Designing an antibody against ribonuclease P protein component 1

The target is ribonuclease P protein component 1 from an unclassified Candidatus Bathyarchaeota: MTPVTAENINRHELIGLNARVSGGNNKSQKKIKGSIVAETRNTLTLSNGKKEKTVSKGEASFIFNLGGTLVEVKGKTLIGRPEDRVKKKSKRDW

The starting Fv, numbered sequentially along each chain (H: heavy, L: light; target residues have no prefix): VH: QVQLQQPGAEVVKPGASVRLSCKASGYTFTMFGINWVKQRPGQGLEWIGNITPYFDLANHNEKFKSKATLTADTSSSTAYMQLSSLTSDDSAVYYCARPAPGGQYFAYWGQGTTLTVSS VL: DVQMTQSPASLSVSVGETVTITCRASENVGKFLAWYQQKQGKSPQLLVYAASNLAAGVPSRFSGSGSGTQYSLKINSLQSEDFGSYYCQHFYNSPTTFGSGTKLEIK

The two are predicted to dock like this:
Amino acid sequence: MTPVTAENINRHELIGLNARVSGGNNKSQKKIKGSIVAETRNTLTLSNGKKEKTVSKGEASFIFNLGGTLVEVKGKTLIGRPEDRVKKKSKRDW
Amino acid sequence: QVQLQQPGAEVVKPGASVRLSCKASGYTFTMFGINWVKQRPGQGLEWIGNITPYFDLANHNEKFKSKATLTADTSSSTAYMQLSSLTSDDSAVYYCARPAPGGQYFAYWGQGTTLTVSS
Amino acid sequence: DVQMTQSPASLSVSVGETVTITCRASENVGKFLAWYQQKQGKSPQLLVYAASNLAAGVPSRFSGSGSGTQYSLKINSLQSEDFGSYYCQHFYNSPTTFGSGTKLEIK
């Protein structure tokens, strides 16, 4: 499986990645962190091992831990069903 | 501008523990992981692990999981590696390193701490 | 773990020569590969990232190439400051591992 990178994260599997909400319209969400356990077209669900919190992709930014490299992603770029989003080709796949 | 400052040398006795430091400056400390790398004399480089202060998360090369404990103090912008139960095999230069923004490749390196385990 | 084998282990060459150092991975690392230079008594310095991109400030006489399991670092018209050790490193999966190293010595 291709490693997740800053360049491919918007079309990569997100389940299992550590993430934290880094920004967005709802200030209370900035404390939300954990492993991604579920994804829908418009949401990500993060688990800290005790609680799960679901965050709207379109209203937030996320910082992902890519093996010690931090990547901030605007949630709007992650909108889409997981199966559709992962299958997308970038303009530079060739 | 980005600097990772390490003490030059440490001499310790077998069986003891030592805590090596890596003081970061010139960037927002919590936004990057700090990697640790071992180099024994005349030998290659081995990745020990990293500490990611933003997530309060350490990841280890399994080979070093029982030998090294990785921590960070955000108030002092300093990463630490504690090495336990020291033997002569632990005598080496230990580097800390930070990735480039958005990348994984180690773009910034400390000057290394030479650890000598000697009776 | 992915094992990275470099060849040659050491090489004696003269200033002005062109050298190629190779790095073989035990499995496909998908161009998630860097090259470092380490001069005697100094820390490593990044030369090449993503298999073929030169890091900032690296002279154009250095070039990286390769894909899959085979990667190369080429140094054209070797300069006196190029002597030292060279390491590849993969970032394909955990743990990231370094190659065995190549020591480049003056003849």
């Amino acid at each position: 499986m291709t490693p997740v990178t800053a360049e491919n994260i918007n079309r990569h599997e997100l389940i299992g990645l550590n993430a934290r909400v880094s920004g967005g319209n709802n200030k209370s969400q900035k404390k939300i962190k954990g492993s991604i356990v579920a994804e829908t077209r418009n949401t990500l669900t993060l688990s800290n091992g005790k609680k799960e919190k679901t965050v709207s992709k379109g209203e937030a930014s996320f910082i992902f831990n890519l093996g010690g490299t931090l990547v901030e992603v605007k949630g709007k770029t992650l909108i889409g069903r997981p199966e559709d989003r992962v299958k997308k080709k970038s303009k530079r796949d060739w | 501008q980005v600097q990772l400052q390490q003490p030059g040398a440490e001499v310790v006795k077998p069986g003891a523990s030592v805590r090596l430091s890596c003081k970061a400056s010139g960037y927002t400390f919590t936004m990057f992981g700090i990697n640790w790398v071992k180099q024994r004399p005349g030998q290659g480089l081995e990745w020990i692990g990293n500490i990611t202060p933003y997530f309060d998360l350490a990841n280890h090369n399994e080979k070093f999981k029982s030998k090294a404990t990785l921590t960070a103090d955000t108030s002092s912008s300093t990463a630490y590696m504690q090495l336990s139960s020291l033997t002569s095999d632990d005598s080496a230069v230990y580097y800390c390193a930070r990735p480039a923004p958005g990348g994984q490749y180690f773009a910034y390196w400390g000057q290394g701490t030479t650890l000598t385990v000697s009776s | 773990d992915v094992q990275m084998t470099q060849s040659p282990a050491s090489l004696s060459v003269s200033v002005g020569e062109t050298v190629t150092i190779t790095c073989r991975a035990s499995e496909n690392v998908g161009k998630f590969l860097a090259w470092y230079q380490q001069k005697q008594g100094k820390s490593p310095q990044l030369l090449v990232y993503a298999a073929s991109n030169l890091a900032a400030g690296v002279p154009s006489r250095f070039s990286g190439s390769g894909s899959g399991t085979q990667y190369s670092l080429k140094i054209n018209s070797l300069q006196s400051e190029d002597f030292g050790s060279y390491y590849c490193q993969h970032f394909y999966n955990s743990p990231t591992t370094f190659g065995s190293g190549t020591k480049l010595e003056i003849k």

All structures and binding outcomes here are computed predictions, not measurements.

1. What follows from changing H:phenylalanine 32 to alanine and H:glycine 102 to tyrosine? Prediction: The mutant outperforms the start in silico and becomes the baseline. In CDR-H1, H:Ala32 still grazes Gly68 but no longer Leu70. In CDR-H3, H:Tyr102 makes no lasting contact, whereas glycine brushed Ala6 and Thr69. H:Asn50 also loses its hydrogen bond to Gly67, so the contacts leave the gain unexplained.

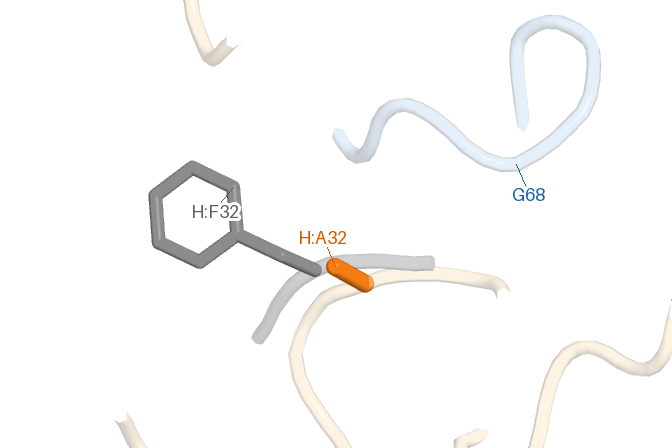
H:Phenylalanine 32 to alanine near Gly68, with the old side chain gray, the new orange and target residues blue. These views use one predicted model apiece and draw its polar contacts as dashes; only those that persist from model to model count as bonds in the text.

2. How does H:tyrosine 54 to leucine fare with H:glutamine 104 to arginine? Prediction: Predicted binding is essentially unchanged, and the baseline stays. In CDR-H2, H:Leu54 still rests against Arg20, Ile63 and Leu70 but loses the backbone hydrogen bond to Arg20, while H:Phe55 loses Phe64. H:Arg104 trades glutamine's packing on Gly67 for hydrogen bonds to the Val4 and Leu66 backbones. Gains and losses may cancel.

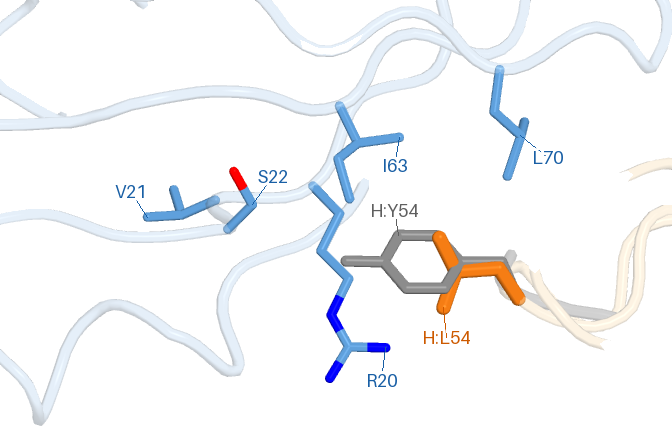
H:Tyrosine 54 to leucine beside Arg20, Ile63 and Leu70.

3. What about H:glycine 33 to alanine, H:proline 99 to serine and L:tyrosine 92 to histidine? Prediction: The mutant ranks far worse, with no reliable docking. In the baseline, H:Gly33 bonds backbone to backbone with Gly68, H:Pro99 skims Gly68 and Thr69, and L:Tyr92 in CDR-L3 packs against Pro3 and bonds to the Met1 backbone. Even a methyl group might crowd Gly68, though any replacement could be responsible.

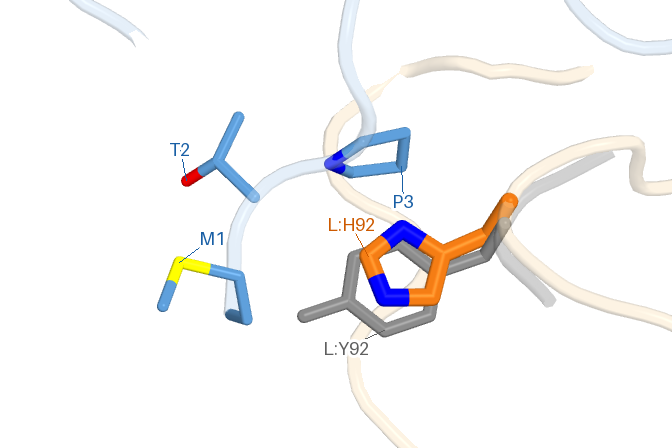
L:Tyrosine 92 to histidine, overlaid on the baseline pose near Met1, Thr2 and Pro3.

4. What happens with H:alanine 32 to lysine and H:glycine 33 to leucine? Prediction: Predicted affinity falls sharply, and the binder's placement is uncertain. Both original residues lie by Gly68. The close backbone approach there probably leaves little room for leucine, although lysine's charge may also matter.

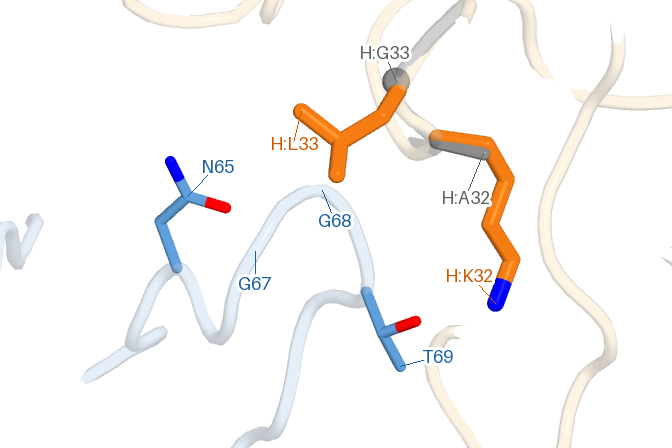
H:Alanine 32 to lysine and H:glycine 33 to leucine, overlaid on the baseline pose by Gly67 and Gly68.

5. How do H:phenylalanine 55 to valine and L:tyrosine 92 to leucine compare with the baseline? Prediction: They come out far behind, without a dependable pose. H:Phe55 lies across Asn18, Ala19, Arg20, Ile63, Phe64, Asn65 and Leu70, a strand surface that valine is probably too small to cover. Leucine meanwhile removes the ring beside Pro3.

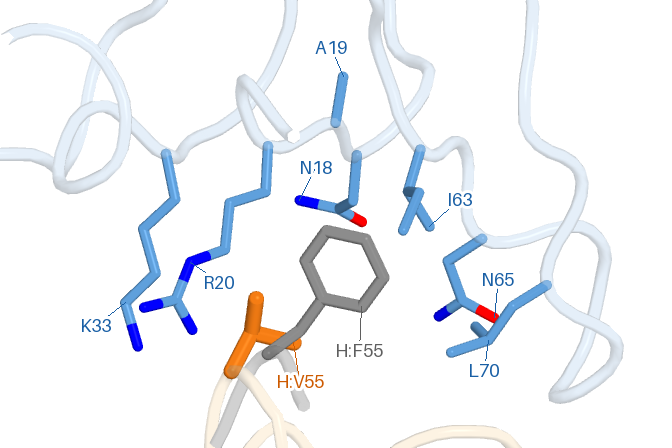
H:Phenylalanine 55 to valine, overlaid on the baseline pose near Asn18, Arg20 and Ile63.

6. What if H:glycine 33 to glutamate accompanies L:tyrosine 92 to leucine? Prediction: The mutant underperforms heavily in silico and finds no convincing pose. Glutamate would bring bulk and charge to the backbone pairing with Gly68, but losing tyrosine's contacts with Met1 and Pro3 could also contribute.

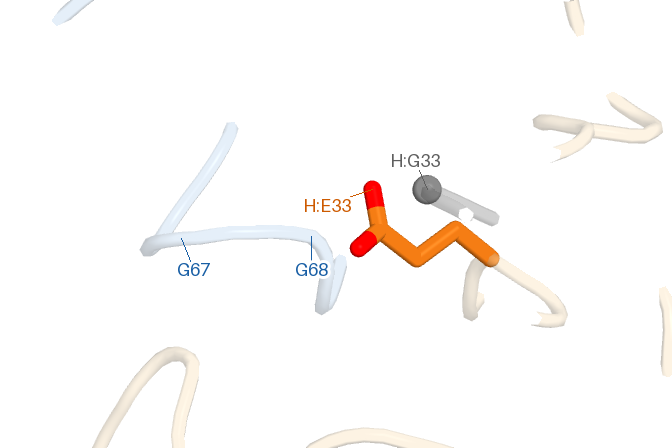
H:Glycine 33 to glutamate near Gly67 and Gly68.

7. What comes of H:phenylalanine 55 to asparagine with H:proline 101 to threonine? Prediction: Predicted binding is greatly reduced, and the docking is unreliable. A small amide seems a poor substitute for a ring packed against Ile63 and Leu70. H:Pro101 only grazes Thr69, but its rigidity may help shape CDR-H3.

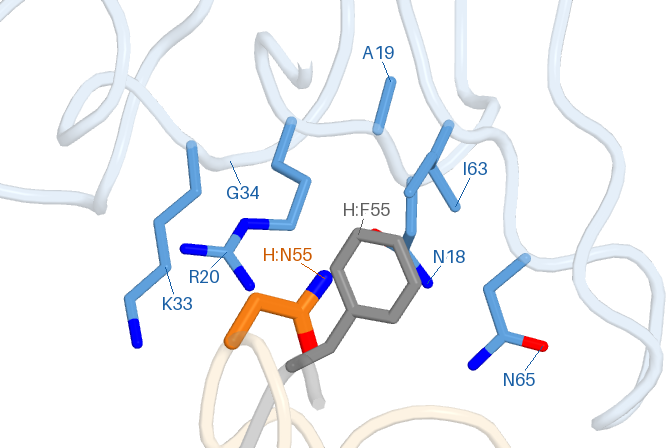
H:Phenylalanine 55 to asparagine near Asn18, Arg20, Ile63 and Asn65.

8. How do H:alanine 32 to phenylalanine, H:glutamine 104 to proline and L:phenylalanine 32 to tyrosine fare? Prediction: The mutant ranks much worse, with no trustworthy pose. The first replacement restores a starting residue, making the others likelier causes. Proline could distort the loop where H:Gln104 meets Leu66 and Gly67, and tyrosine adds a hydroxyl where L:Phe32 in CDR-L1 covers Thr2, Pro3 and Thr5.

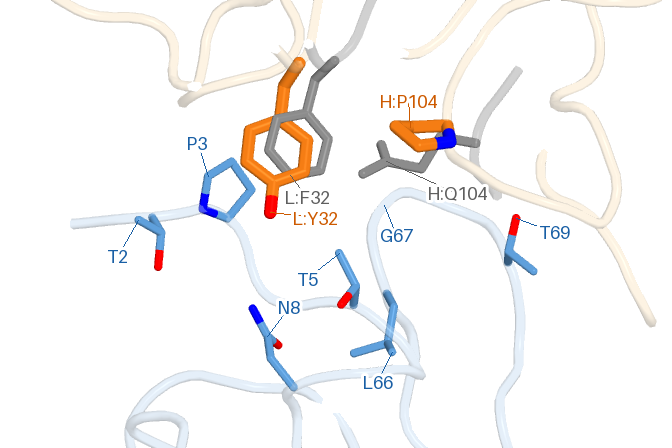
L:Phenylalanine 32 to tyrosine and H:glutamine 104 to proline, with Pro3, Thr5, Leu66 and Gly67.

9. What results from H:asparagine 50 to serine and H:phenylalanine 55 to tyrosine? Prediction: Predicted affinity drops steeply, and no clear pose emerges. H:Asn50 only brushes Gly67 and Gly68 in this baseline, so suspicion falls on the extensively packed H:Phe55, whose site may not accommodate a hydroxyl.

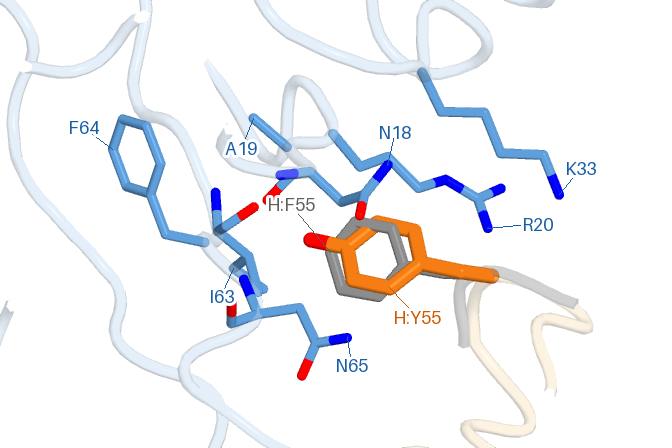
H:Phenylalanine 55 to tyrosine, overlaid on the baseline pose near Asn18, Ile63 and Asn65.

10. What about H:threonine 52 to aspartate, H:phenylalanine 55 to tyrosine and H:glycine 103 to asparagine? Prediction: The mutant falls far behind in the prediction, its placement unresolved. Besides altering the ring, it introduces charge where H:Thr52 packs against Asn65, and a side chain where the H:Gly103 backbone bonds to Thr69. Their effects cannot be separated.

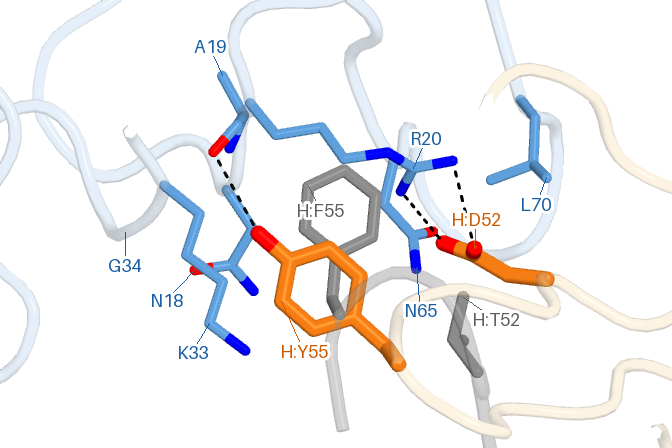
H:Phenylalanine 55 to tyrosine and H:threonine 52 to aspartate near Asn18, Arg20 and Asn65.

11. How does H:glycine 103 to glutamate fare with H:glutamine 104 to arginine? Prediction: Predicted binding is improved, and this becomes the baseline. H:Glu103 keeps the backbone bond to Thr69, while H:Arg104 exchanges packing on Leu66 and Gly67 for a hydrogen bond to the Val4 backbone. H:Pro99 now packs against Thr69, and H:Tyr102 gains a backbone bond to Thr69 and packing on Val71. Together, the replacements seem to seat CDR-H3 better.

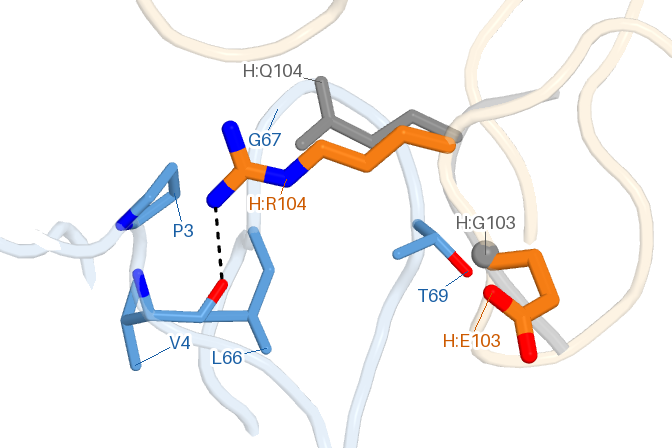
H:Glycine 103 to glutamate and H:glutamine 104 to arginine near Val4, Leu66 and Thr69.

12. What follows from H:threonine 30 to isoleucine, H:leucine 57 to aspartate and H:tyrosine 105 to histidine? Prediction: The mutant ranks better and is the new baseline. H:Asp57 hydrogen-bonds to Asn18, where leucine simply packed, plausibly a better match for an amide. Position 30 still just grazes Leu70, and position 105 still lacks lasting contact. H:Asn50 regains its Gly67 bond and H:Arg104 packs against Leu66, though H:Tyr102 loses its Thr69 bond.

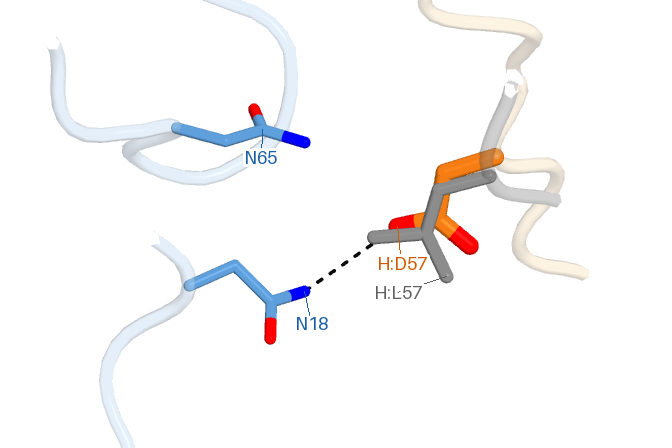
H:Leucine 57 to aspartate beside Asn18 and Asn65.

13. What happens with H:asparagine 50 to glutamate and H:glutamate 103 to aspartate? Prediction: The mutant underperforms the baseline in silico. Position 50 shifts its hydrogen bond from the Gly67 backbone to that of Gly68, while position 103 keeps its Thr69 bond. H:Tyr102 and H:Arg104 gain bonds to Thr69 and Leu66, but H:Thr52 stops packing against Asn65 and H:Arg104 against Leu66. The added bonds may not repay the lost packing.

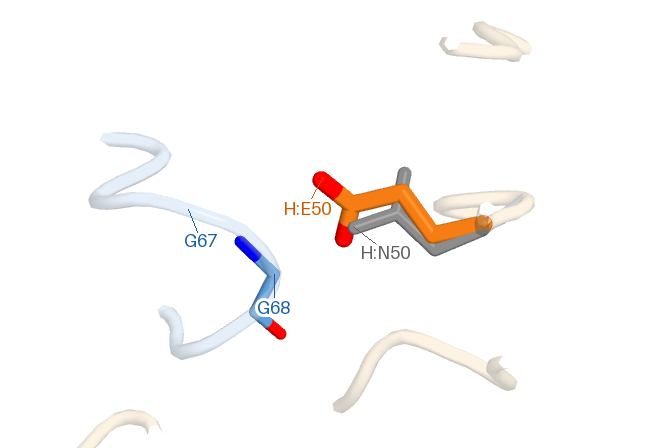
H:Asparagine 50 to glutamate beside Gly67 and Gly68.

14. How do H:methionine 31 to aspartate and H:phenylalanine 55 to threonine fare? Prediction: Predicted affinity falls a long way, leaving no credible pose. Both original side chains pack against Leu70, and shorter, polar ones probably cover that hydrophobic surface poorly.

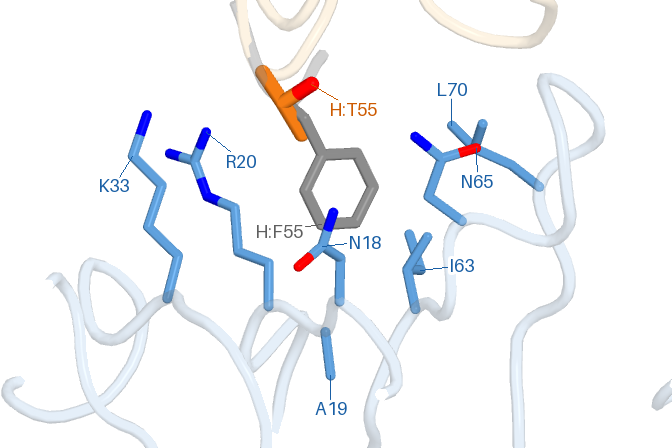
H:Phenylalanine 55 to threonine, overlaid on the baseline pose near Ile63, Asn65 and Leu70.

15. What if H:phenylalanine 55 to tyrosine joins H:aspartate 56 to glutamate? Prediction: The mutant ranks far worse and cannot be placed with confidence. H:Asp56 has only slight contact with Lys33, and glutamate preserves its charge. Tyrosine at 55 has now accompanied large losses with different partners, strengthening the inference that its hydroxyl fits poorly.

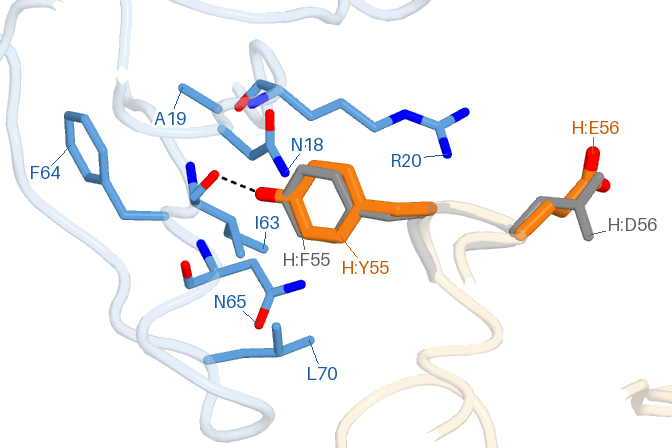
H:Phenylalanine 55 to tyrosine and H:aspartate 56 to glutamate near Asn18, Ile63 and Asn65.

16. What comes of H:threonine 52 to asparagine with H:arginine 104 to serine? Prediction: Predicted binding is sharply reduced, and the pose is uncertain. Serine is probably too short to reach the Val4 backbone and lie against Leu66 as arginine does. Asparagine may also disturb threonine's fit against Asn65.

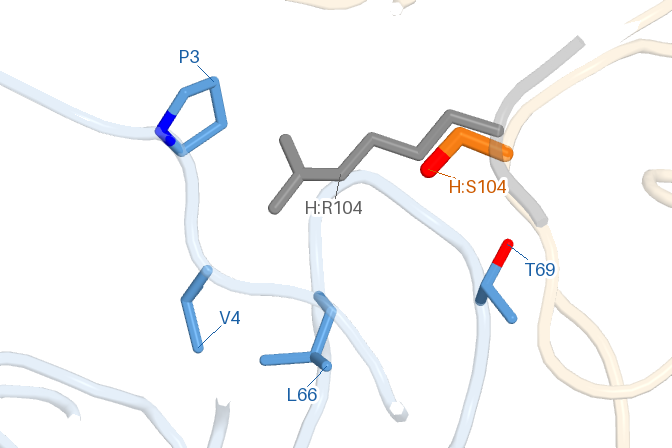
H:Arginine 104 to serine near Val4 and Leu66.

17. How do H:alanine 58 to valine and L:tyrosine 92 to phenylalanine compare with the baseline? Prediction: The mutant comes out ahead and is carried forward. L:Phe92 gives up the hydrogen bond to Met1 but packs against both Met1 and Pro3, suggesting the hydroxyl is dispensable. Position 58 has no lasting contact before or after. H:Asp56 gains a salt bridge to Lys33, H:Asp57 a hydrogen bond to Asn65, and H:Tyr102 its backbone bond to Thr69. Neither replacement can take sole credit.

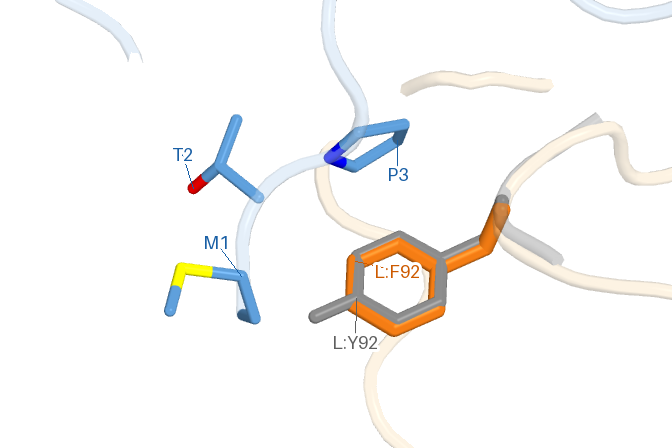
L:Tyrosine 92 to phenylalanine beside Met1, Thr2 and Pro3.

The best design combines the replacements from mutants 1, 11, 12 and 17. It ranks far better than the start and has a confidently predicted interface: VH: QVQLQQPGAEVVKPGASVRLSCKASGYTFIMAGINWVKQRPGQGLEWIGNITPYFDDVNHNEKFKSKATLTADTSSSTAYMQLSSLTSDDSAVYYCARPAPYERHFAYWGQGTTLTVSS VL: DVQMTQSPASLSVSVGETVTITCRASENVGKFLAWYQQKQGKSPQLLVYAASNLAAGVPSRFSGSGSGTQYSLKINSLQSEDFGSYYCQHFFNSPTTFGSGTKLEIK

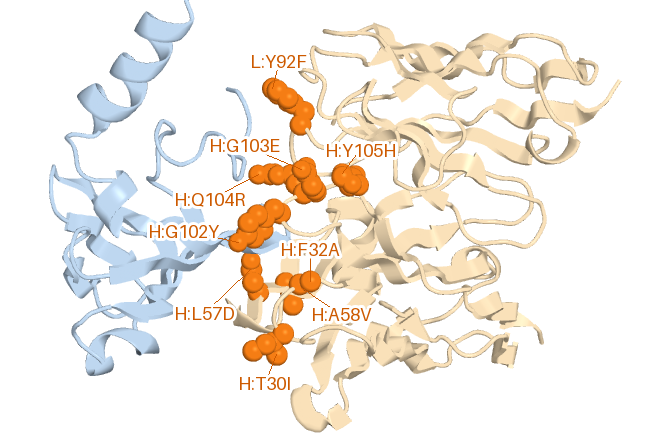
The final complex, with the target pale blue, the binder pale orange and side chains changed from the start as orange spheres.

The predictions favor nonpolar cover for the target's strands: H:Phe55 across the surface around Ile63, H:Tyr54 alongside, and H:Met31 on Leu70. At the edge, they favor H:Thr52 against Asn65 and acidic H:Asp56 and H:Asp57 facing Lys33 and Asn65. The loop at Gly67 and Gly68, with neighboring Thr69, appears to want backbone hydrogen bonds, supplied by H:Gly33, H:Asn50, H:Tyr102 and H:Glu103, with H:Tyr102 also covering Ala6, Leu70 and Val71. The N-terminus suits aromatic rings at L:Phe32 and L:Phe92 and the long reach of H:Arg104.

Because replacements always came in groups, the cautions are inferences. The predictions argue most consistently against replacing H:Phe55, even with tyrosine, or adding a side chain at H:Gly33. More tentatively, they disfavor aspartate or asparagine at H:52, glutamate at H:50, proline or serine at H:104, and leucine or histidine at L:92.